# Side-chain swaps in a minibinder against a thioredoxin-like fold protein

The target is a thioredoxin-like fold domain-containing protein from Pseudomonadota.

Target sequence: MKAIWVFLVLVWLSPAHSAGGEALSFPVNLQQQQVPAVVVLFSLPDCAYCEKVRQQSLRHVSTDPDYKGKVAVYEIDFSDSKRSFIWFDGNRYTGKSLASPLNVKFSPTVMVFNAKGAVAGKPLLGASLPEFYGAYLDQLIKAAWAL

Starting minibinder sequence: GASESMDSKESFVEVALVLAEQYGLDTSYEELEAIYDSMSKKERKEAFKIFEALLDEHGMYYYPDDQ

In silico complex, binder last:
Amino acid sequence: MKAIWVFLVLVWLSPAHSAGGEALSFPVNLQQQQVPAVVVLFSLPDCAYCEKVRQQSLRHVSTDPDYKGKVAVYEIDFSDSKRSFIWFDGNRYTGKSLASPLNVKFSPTVMVFNAKGAVAGKPLLGASLPEFYGAYLDQLIKAAWAL
Amino acid sequence: GASESMDSKESFVEVALVLAEQYGLDTSYEELEAIYDSMSKKERKEAFKIFEALLDEHGMYYYPDDQ
């Protein structure tokens, strides 16, 4: 009982809540997307590994001069059955209804698409090997630019 | 937990395929189904604990589609 209350207070006051644990941008309409690479993080609520991927690898992509104007980054909670968006195919999905056709079953999963929604390379699963994650992501972004 | 979410053959095979890819192991859906079918209930519970630890090592959570 006491330990549970201490953990609840710590979570409420933790730097993660105050240090910008915000999700990345939500994709309202990806059919209108014109940048040549679209990076999508598929995430869950309360996913510590998702925050690791956001902070170490994804938040800097939109401001990186090598990617400026050529990459957009979005996040989809794939447990969410309420908030909808338009996918590259023009159809309306929620994160949950999109997860099935994309076979997204692990969090975090990062996928990279070109402007027309073609998948570049293989999804990046999990949050291991942070030193190499950026290189793998760069490889997928460049692959998407070439599609 | 993860051991309960992996109680089904489908979940076992899906997680096993992802883990096999992480370690560069060559296997198939059908081979993993056969392995699951050959296992006792106790062996399946132990495998779920191992899978949970390996998923955590790779910094990921399993969230199947589904019910």
């Amino acid at each position: 009982m006491k330990a549970i209350w201490v953990f609840l207070v710590l979570v409420w006051l933790s730097p993660a809540h105050s240090a910008g644990g915000e999700a990345l941008s939500f994709p309202v309409n990806l059919q209108q997307q014109q940048v040549p690479a679209v990076v999508v993080l598929f995430s869950l609520p309360d996913c510590a590994y998702c925050e690791k991927v956001r902070q170490q690898s994804l938040r800097h992509v939109s401001t990186d001069p090598d990617y400026k104007g050529k990459v957009a980054v979005y996040e989809i909670d794939f447990s969410d059955s309420k908030r909808s968006f338009i996918w590259f195919d023009g159809n309306r999905y929620t994160g949950k209804s999109l997860a099935s056709p994309l076979n997204v079953k692990f969090s975090p999963t990062v996928m990279v698409f070109n402007a027309k929604g073609a998948v570049a390379g293989k999804p990046l699963l999990g949050a291991s090997l942070p030193e190499f994650y950026g290189a793998y992501l760069d490889q997928l972004i460049k692959a998407a630019w070439a599609l | 937990g993860a051991s309960e979410s992996m109680d089904s053959k489908e979940s076992f095979v899906e997680v096993a395929l992802v883990l096999a890819e992480q370690y560069g192991l060559d296997t198939s859906y059908e081979e993993l189904e056969a392995i699951y079918d050959s296992m006792s209930k106790k062996e399946r519970k132990e495998a779920f604990k191992i899978f949970e630890a390996l998923l955590d090592e790779h910094g990921m959570y399993y969230y199947p589609d589904d019910q």

All structures and binding effects described here are computed predictions, not measurements.

## Step 1: Asp56→Glu

With Asp56→Glu, predicted binding is essentially unchanged, and the starting design stays the best so far. Asp56, in the binder's third helix, hydrogen-bonds to target Tyr49 through both backbone and side chain. The longer glutamate keeps only the backbone bond, which suggests that the side-chain bond contributes little.

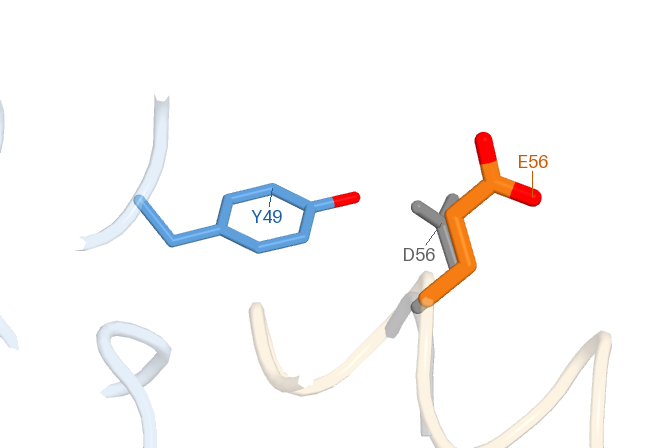
Asp56→Glu beside target Tyr49, with the old side chain in gray, the new one in orange and the target residue in blue. Here and below, any dashes link polar atoms that lie close in one sampled model; a bond that most other predictions lack is treated as absent in the text.

## Step 2: Leu55→Phe + Asp56→Ser + Tyr63→Gly

Leu55→Phe + Asp56→Ser + Tyr63→Gly is predicted to weaken binding greatly and is dropped. In the starting binder, Leu55 rests against target Phe106, Asp56 bonds to target Tyr49, and the loop residue Tyr63 covers target Leu44, Phe78 and Ser79. The variant cannot be placed reliably on the target. Losing the Tyr63 ring is a plausible cost, but the other swaps may share the blame.

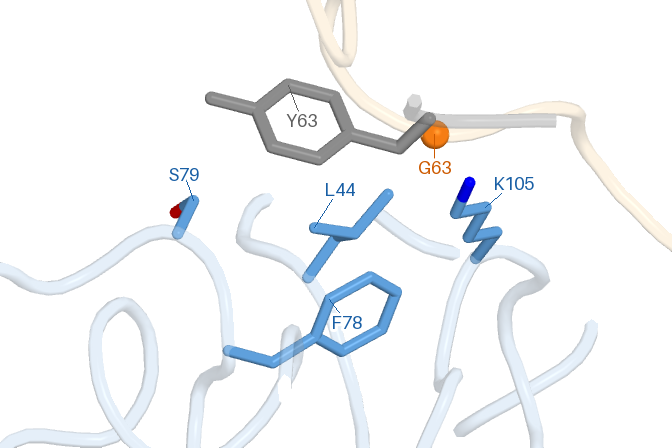
Tyr63→Gly, overlaid on the earlier design's pose, with target Leu44, Phe78, Ser79 and Lys105.

## Step 3: Met60→Trp

Met60→Trp makes a far poorer predicted binder and is discarded. Met60 sits in the loop after the binder's third helix, lying against target Phe106, Leu125 and Gly126. No dependable complex emerges with tryptophan, whose rigid rings may be too large for a space that suits a flexible chain.

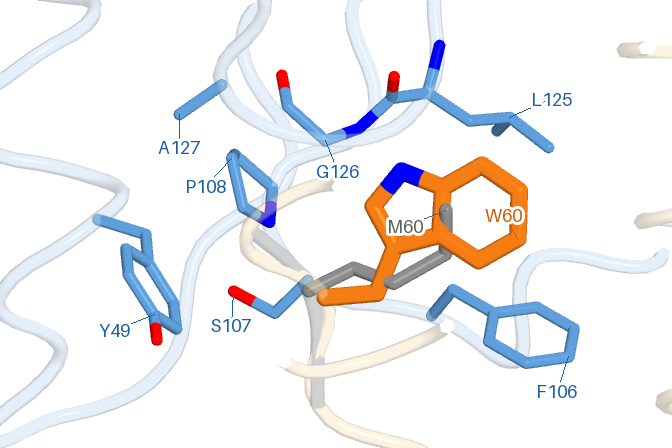
Met60→Trp among target residues including Phe106, Pro108, Leu125 and Gly126.

## Step 4: Met60→Ser

The predicted effect of Met60→Ser is strongly negative, so methionine stays. The binding mode is again uncertain, but a short, polar serine could hardly replace methionine's nonpolar contact with target Phe106 and Leu125. With both a larger and a smaller residue disfavored, this site appears to need a close fit.

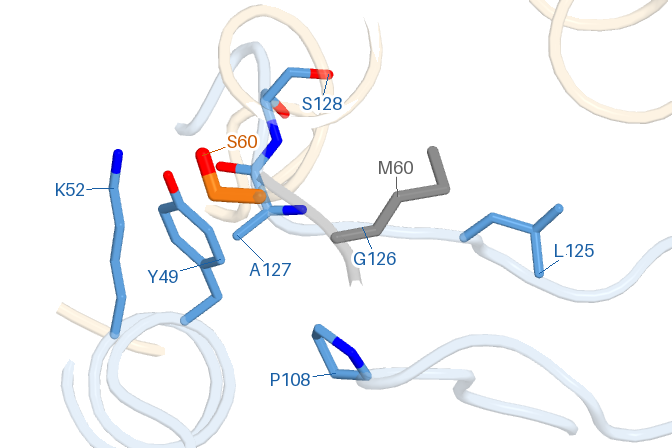
Met60→Ser, superimposed on the earlier pose, near target Tyr49, Pro108, Leu125 and Gly126.

## Step 5: Leu55→Tyr

Leu55→Tyr is expected to reduce affinity sharply and is not kept. Leucine reaches from the binder's third helix to target Phe106, whereas the tyrosine variant has no trustworthy docked structure. An aromatic ring may crowd this spot, an inference that also fits the phenylalanine in step 2.

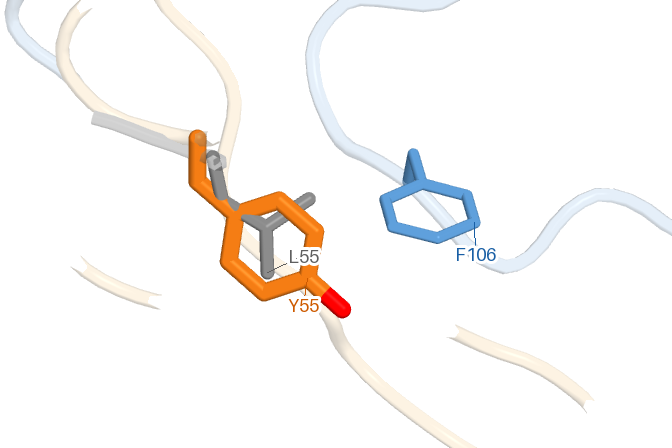
Leu55→Tyr next to target Phe106.

## Step 6: Val18→Phe + His58→Phe + Met60→Thr

Predicted binding is greatly reduced by Val18→Phe + His58→Phe + Met60→Thr, and all are dropped. Val18, in the binder's first helix, touches target Phe106 and Leu125, while binder His58 pairs its backbone with target Ala127. The new contacts cannot be assigned with confidence. Removing Met60 could be enough to explain the result, so little can be concluded about either phenylalanine.

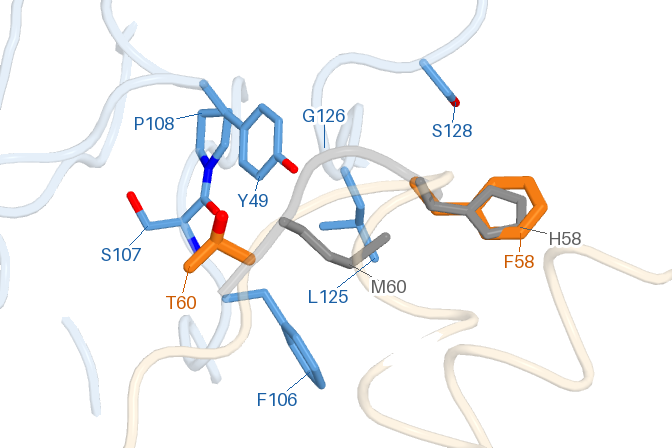
His58→Phe + Met60→Thr, laid over the earlier pose, with target Phe106, Leu125, Gly126 and Ser128.

## Step 7: Glu57→Lys

Glu57→Lys leaves predicted binding about the same and is not adopted. Glu57, in the binder's third helix, only grazes target Ser128, and lysine finds no lasting partner. Tolerance of a charge reversal fits a position at the margin of the interface.

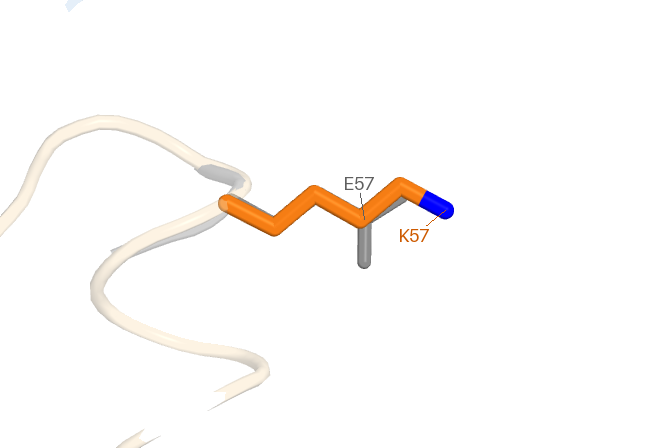
Glu57→Lys, with no target residue close enough to show.

## Step 8: Glu57→Gln + Gly59→Tyr + Tyr63→His

Glu57→Gln + Gly59→Tyr + Tyr63→His gives a poorer predicted binder and is set aside. Binder Gln57 makes no steady contact. Tyr59 keeps glycine's backbone bond to target Ala127 and adds packing against target Tyr49, Lys52 and Ala127. Binder His63 retains the backbone bond to target Lys105 and still meets Leu44 and Phe78, but loses Ser79. The smaller ring may cover that patch less well, or the loop may prefer glycine's flexibility at 59. Added contacts alone do not guarantee a gain.

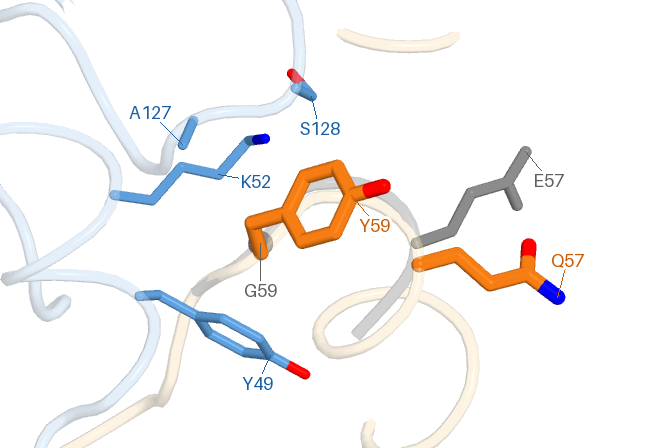
Glu57→Gln + Gly59→Tyr with target Tyr49, Lys52, Ala127 and Ser128.

## Step 9: Asp56→Leu + Tyr62→Asp + Tyr63→Met

For Asp56→Leu + Tyr62→Asp + Tyr63→Met, the predicted effect is strongly negative, and the set is rejected. It removes the side chain that bonds to target Tyr49, the Tyr62 ring lying on target Lys105 and Phe106, and the Tyr63 ring beside target Leu44 and Phe78. The lost rings are likely causes, but the variant has no reliable placement and the swaps cannot be separated.

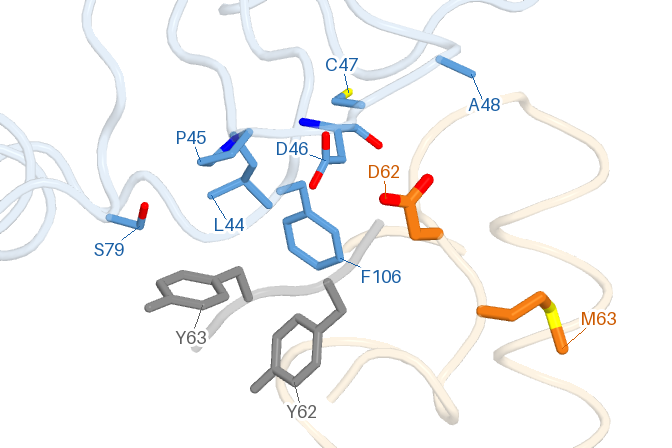
Tyr62→Asp + Tyr63→Met, overlaid on the earlier pose, near target Leu44, Cys47, Ser79 and Phe106.

## Step 10: His58→Ile

Predicted binding is about level after His58→Ile, so histidine stays. At the end of the binder's third helix, isoleucine preserves the backbone bond to target Ala127 and adds backbone bonding to Ser128. These contacts use the binder's main chain, which may explain why so different a side chain is tolerated.

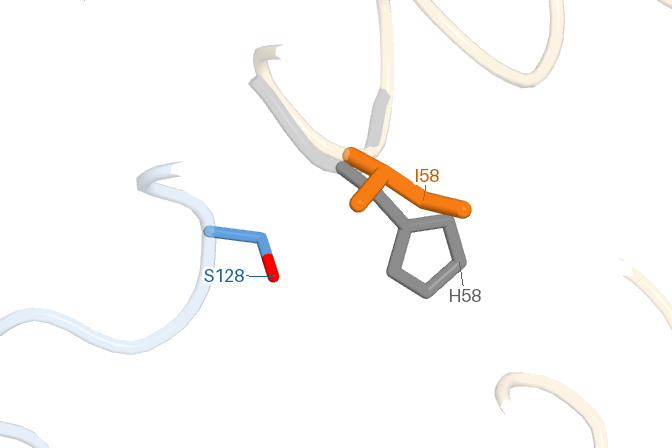
His58→Ile beside target Ser128.

## Step 11: Glu14→Trp + Tyr62→Trp + Tyr63→Thr

Glu14→Trp + Tyr62→Trp + Tyr63→Thr is predicted to weaken binding severely and is discarded. All the original residues engage target Lys105: Glu14 by a salt bridge from the first helix, Tyr62 by packing, and Tyr63 through its backbone. No convincing complex is found for the variant. The lost charge, the reshaped aromatic pair or both could be responsible.

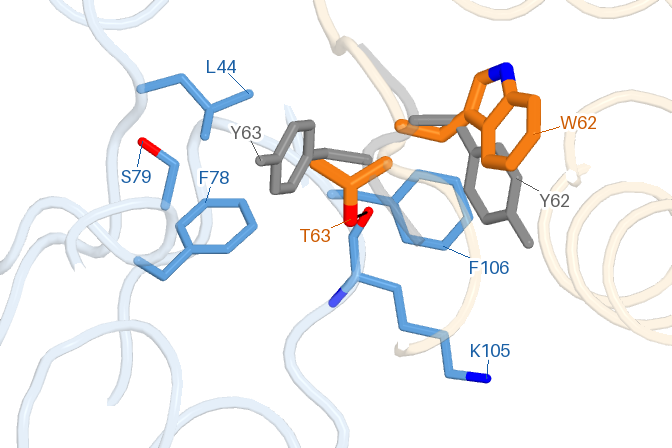
Tyr62→Trp + Tyr63→Thr with target Leu44, Phe78, Ser79, Lys105 and Phe106.

## Step 12: Tyr62→Glu

Tyr62→Glu alone yields a much poorer predicted binder, and tyrosine is retained. An acid might seem a good partner for target Lys105, yet the variant's position on the target becomes uncertain. The tyrosine ring probably matters as a broad surface against that lysine and target Phe106, which a carboxylate cannot supply.

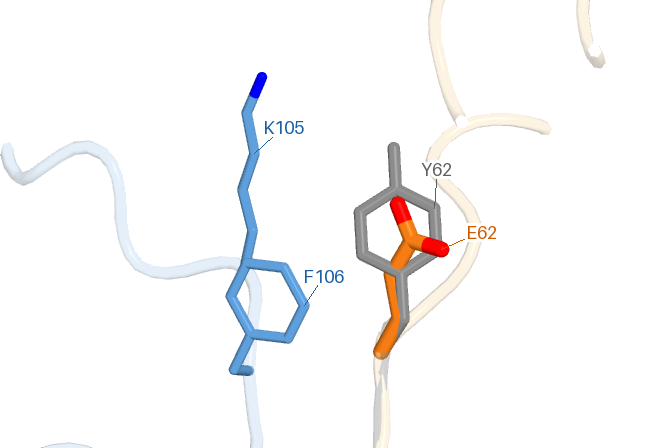
Tyr62→Glu beside target Lys105 and Phe106.

## Step 13: Glu14→Asp

Glu14→Asp is expected to enhance affinity, and the variant becomes the best design so far. Like glutamate, aspartate in the binder's first helix lies against target Lys105 and forms a salt bridge with it. The contacts therefore do not explain the gain, though a shorter side chain may give up less freedom on binding.

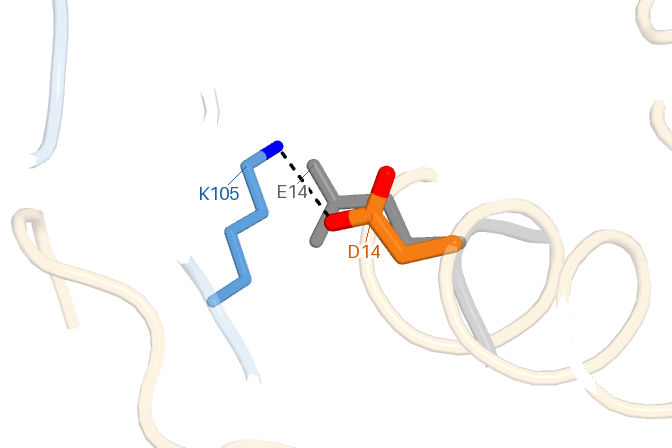
Glu14→Asp next to target Lys105.

## Step 14: Asp65→Asn

Predicted binding is improved by Asp65→Asn, which joins Asp14 in the best design so far. In the binder's final loop, Asp65 only brushes target Ser100. Asparagine settles against target Ser100 and Lys105 and hydrogen-bonds to the backbone of Val104. Its amide can donate a hydrogen bond, as a carboxylate cannot, which may explain the benefit. Elsewhere, binder Met60 loses contact with target Leu125.

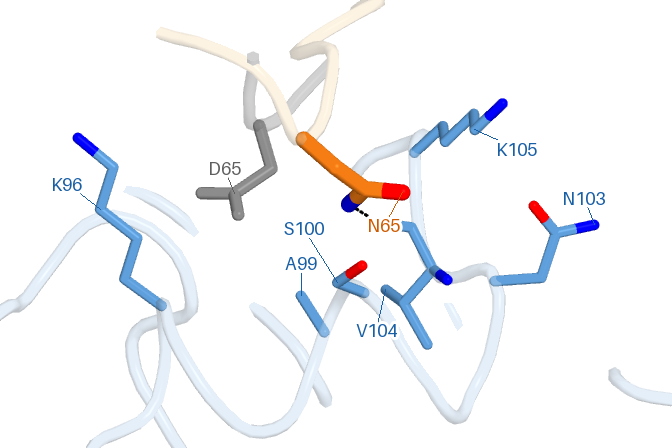
Asp65→Asn among target residues including Lys96, Ser100, Val104 and Lys105.

## Step 15: Gly59→Ile + Met60→Leu + Gln67→Glu

Gly59→Ile + Met60→Leu + Gln67→Glu is expected to reduce affinity greatly and is not carried forward. Binder Ile59 touches target Tyr49 and Ala127 but loses glycine's backbone bond to Ala127. Leu60 meets target Leu125 and Gly126 but leaves Phe106, and position 67, previously without a steady partner, just reaches target Lys96.

Backbone bonds also disappear from binder Asp56 to target Tyr49 and from binder His58 to target Ala127 and Ser128. This suggests that the swaps at 59, 60 or both unseat the neighboring main chain.

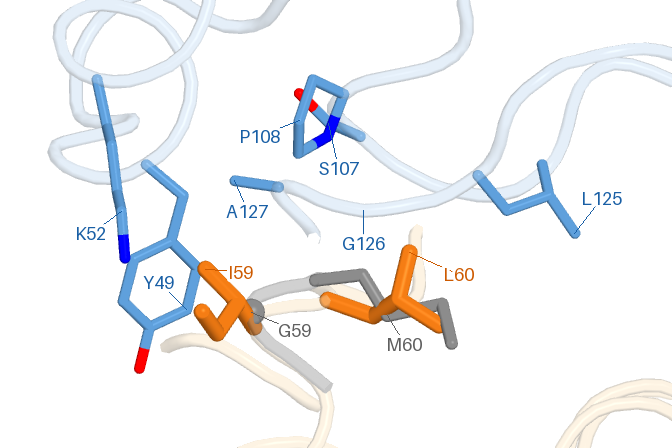
Gly59→Ile + Met60→Leu with target Tyr49, Leu125, Gly126 and Ala127.

## Step 16: Phe51→Leu

The predicted effect of Phe51→Leu is neutral, and the swap is not kept. Neither side chain at this position in the binder's third helix contacts the target consistently, so exchanging one hydrophobic group for another probably leaves the interface undisturbed.

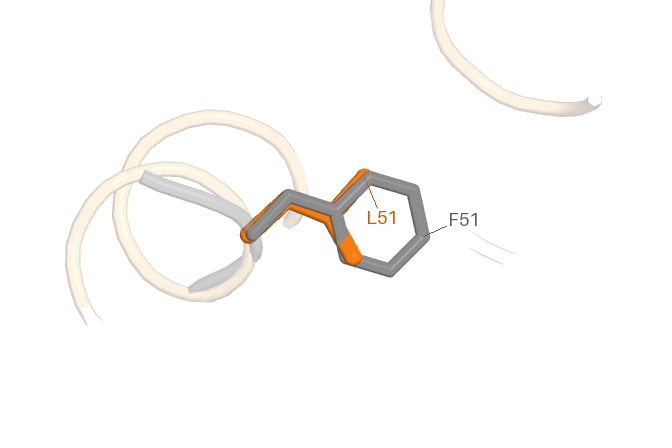
Phe51→Leu, with no target residue near enough to draw.

## Step 17: Glu4→Tyr

Glu4→Tyr makes no appreciable difference to predicted binding, so glutamate stays. The position lies in the binder's opening loop, where neither the acid nor the aromatic ring finds a stable partner on the target.

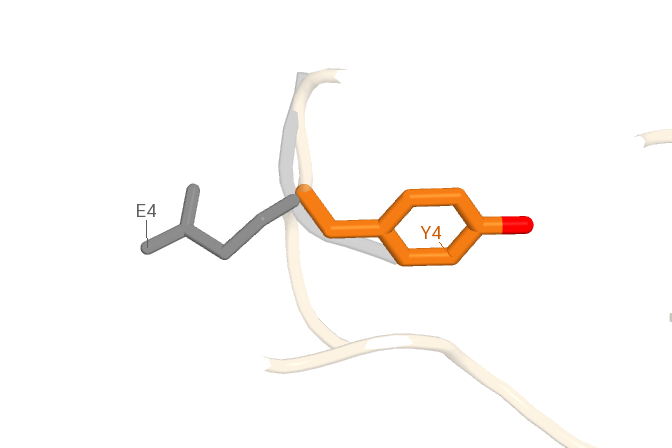
Glu4→Tyr, with no target residue within drawing range.

## Step 18: Asp7→Asn + Val18→Ala + His58→Asn

Asp7→Asn + Val18→Ala + His58→Asn is predicted to strengthen binding, and all are kept. Binder position 7 has no steady target contact before or after, and Asn58 maintains histidine's backbone bonds to target Ala127 and Ser128. Ala18 still touches target Phe106 but gives up Leu125.

Meanwhile, binder Met60 regains target Leu125, binder Gln22 hydrogen-bonds to that leucine's backbone, and binder Glu21 now packs against target Lys122. The smaller alanine may let the first helix settle closer, but no swap is tested alone, so the credit belongs to the set.

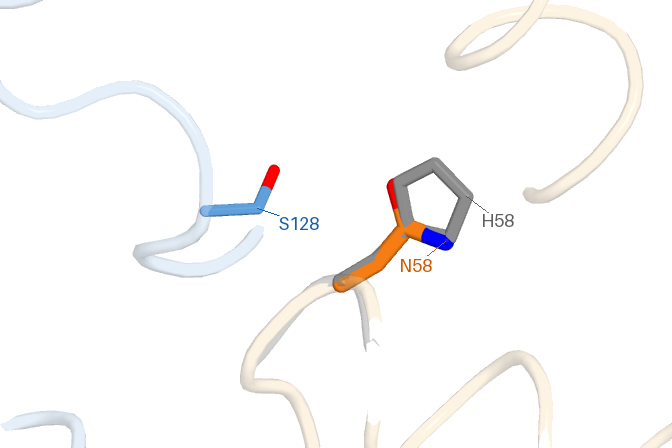
His58→Asn beside target Ser128.

## The final design

The best design overall carries Asp7→Asn + Glu14→Asp + Val18→Ala + His58→Asn + Asp65→Asn. It is a far better predicted binder than the starting design, and its interface is modelled with confidence.

Final sequence: GASESMNSKESFVDVALALAEQYGLDTSYEELEAIYDSMSKKERKEAFKIFEALLDENGMYYYPNDQ

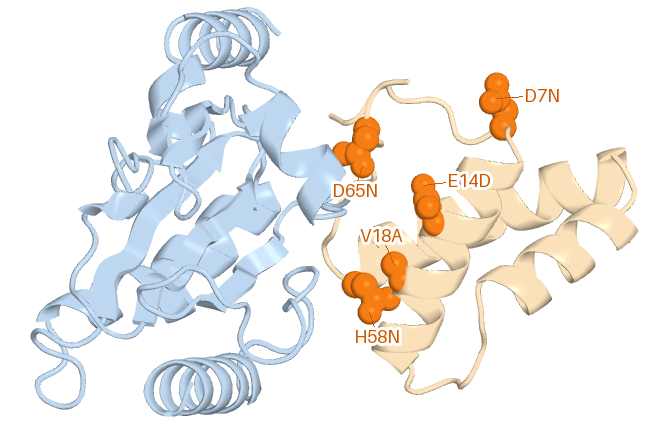
The final complex, with the target in pale blue, the binder in pale orange and the side chains that differ from the start as orange spheres.

## What this target wants from a binder

The predictions favor a closely fitted nonpolar cluster around target Phe106, built from binder Val15, Ala18, Leu55, Met60 and Tyr62. Single swaps support leucine at 55, methionine at 60 and tyrosine at 62. Alongside, binder Tyr61 covers target Cys47 and Tyr49, and binder Tyr63 covers target Leu44, Phe78 and Ser79, although Tyr61 is never varied and Tyr63 only in combinations.

They also favor preserving the backbone bonds from binder residues 56, 58, 59, 61 and 63 to target Tyr49, Lys105, Ser107, Ala127 and Ser128. The side chains at 56 to 58 allow some variation, while glycine is the safest choice at 59.

Around this core, the favored polar groups are a short acid at 14 for target Lys105 and an amide at 65 for the backbone of target Val104. In the final model, binder Glu21 and Asp66 also form salt bridges with target Lys122 and Lys96, respectively, and binder Gln22 bonds to the backbone of target Leu125.

The predictions argue against an aromatic ring at 55, a bulky or small polar residue at 60, an acid at 62, and combinations that enlarge Gly59 or replace Tyr63.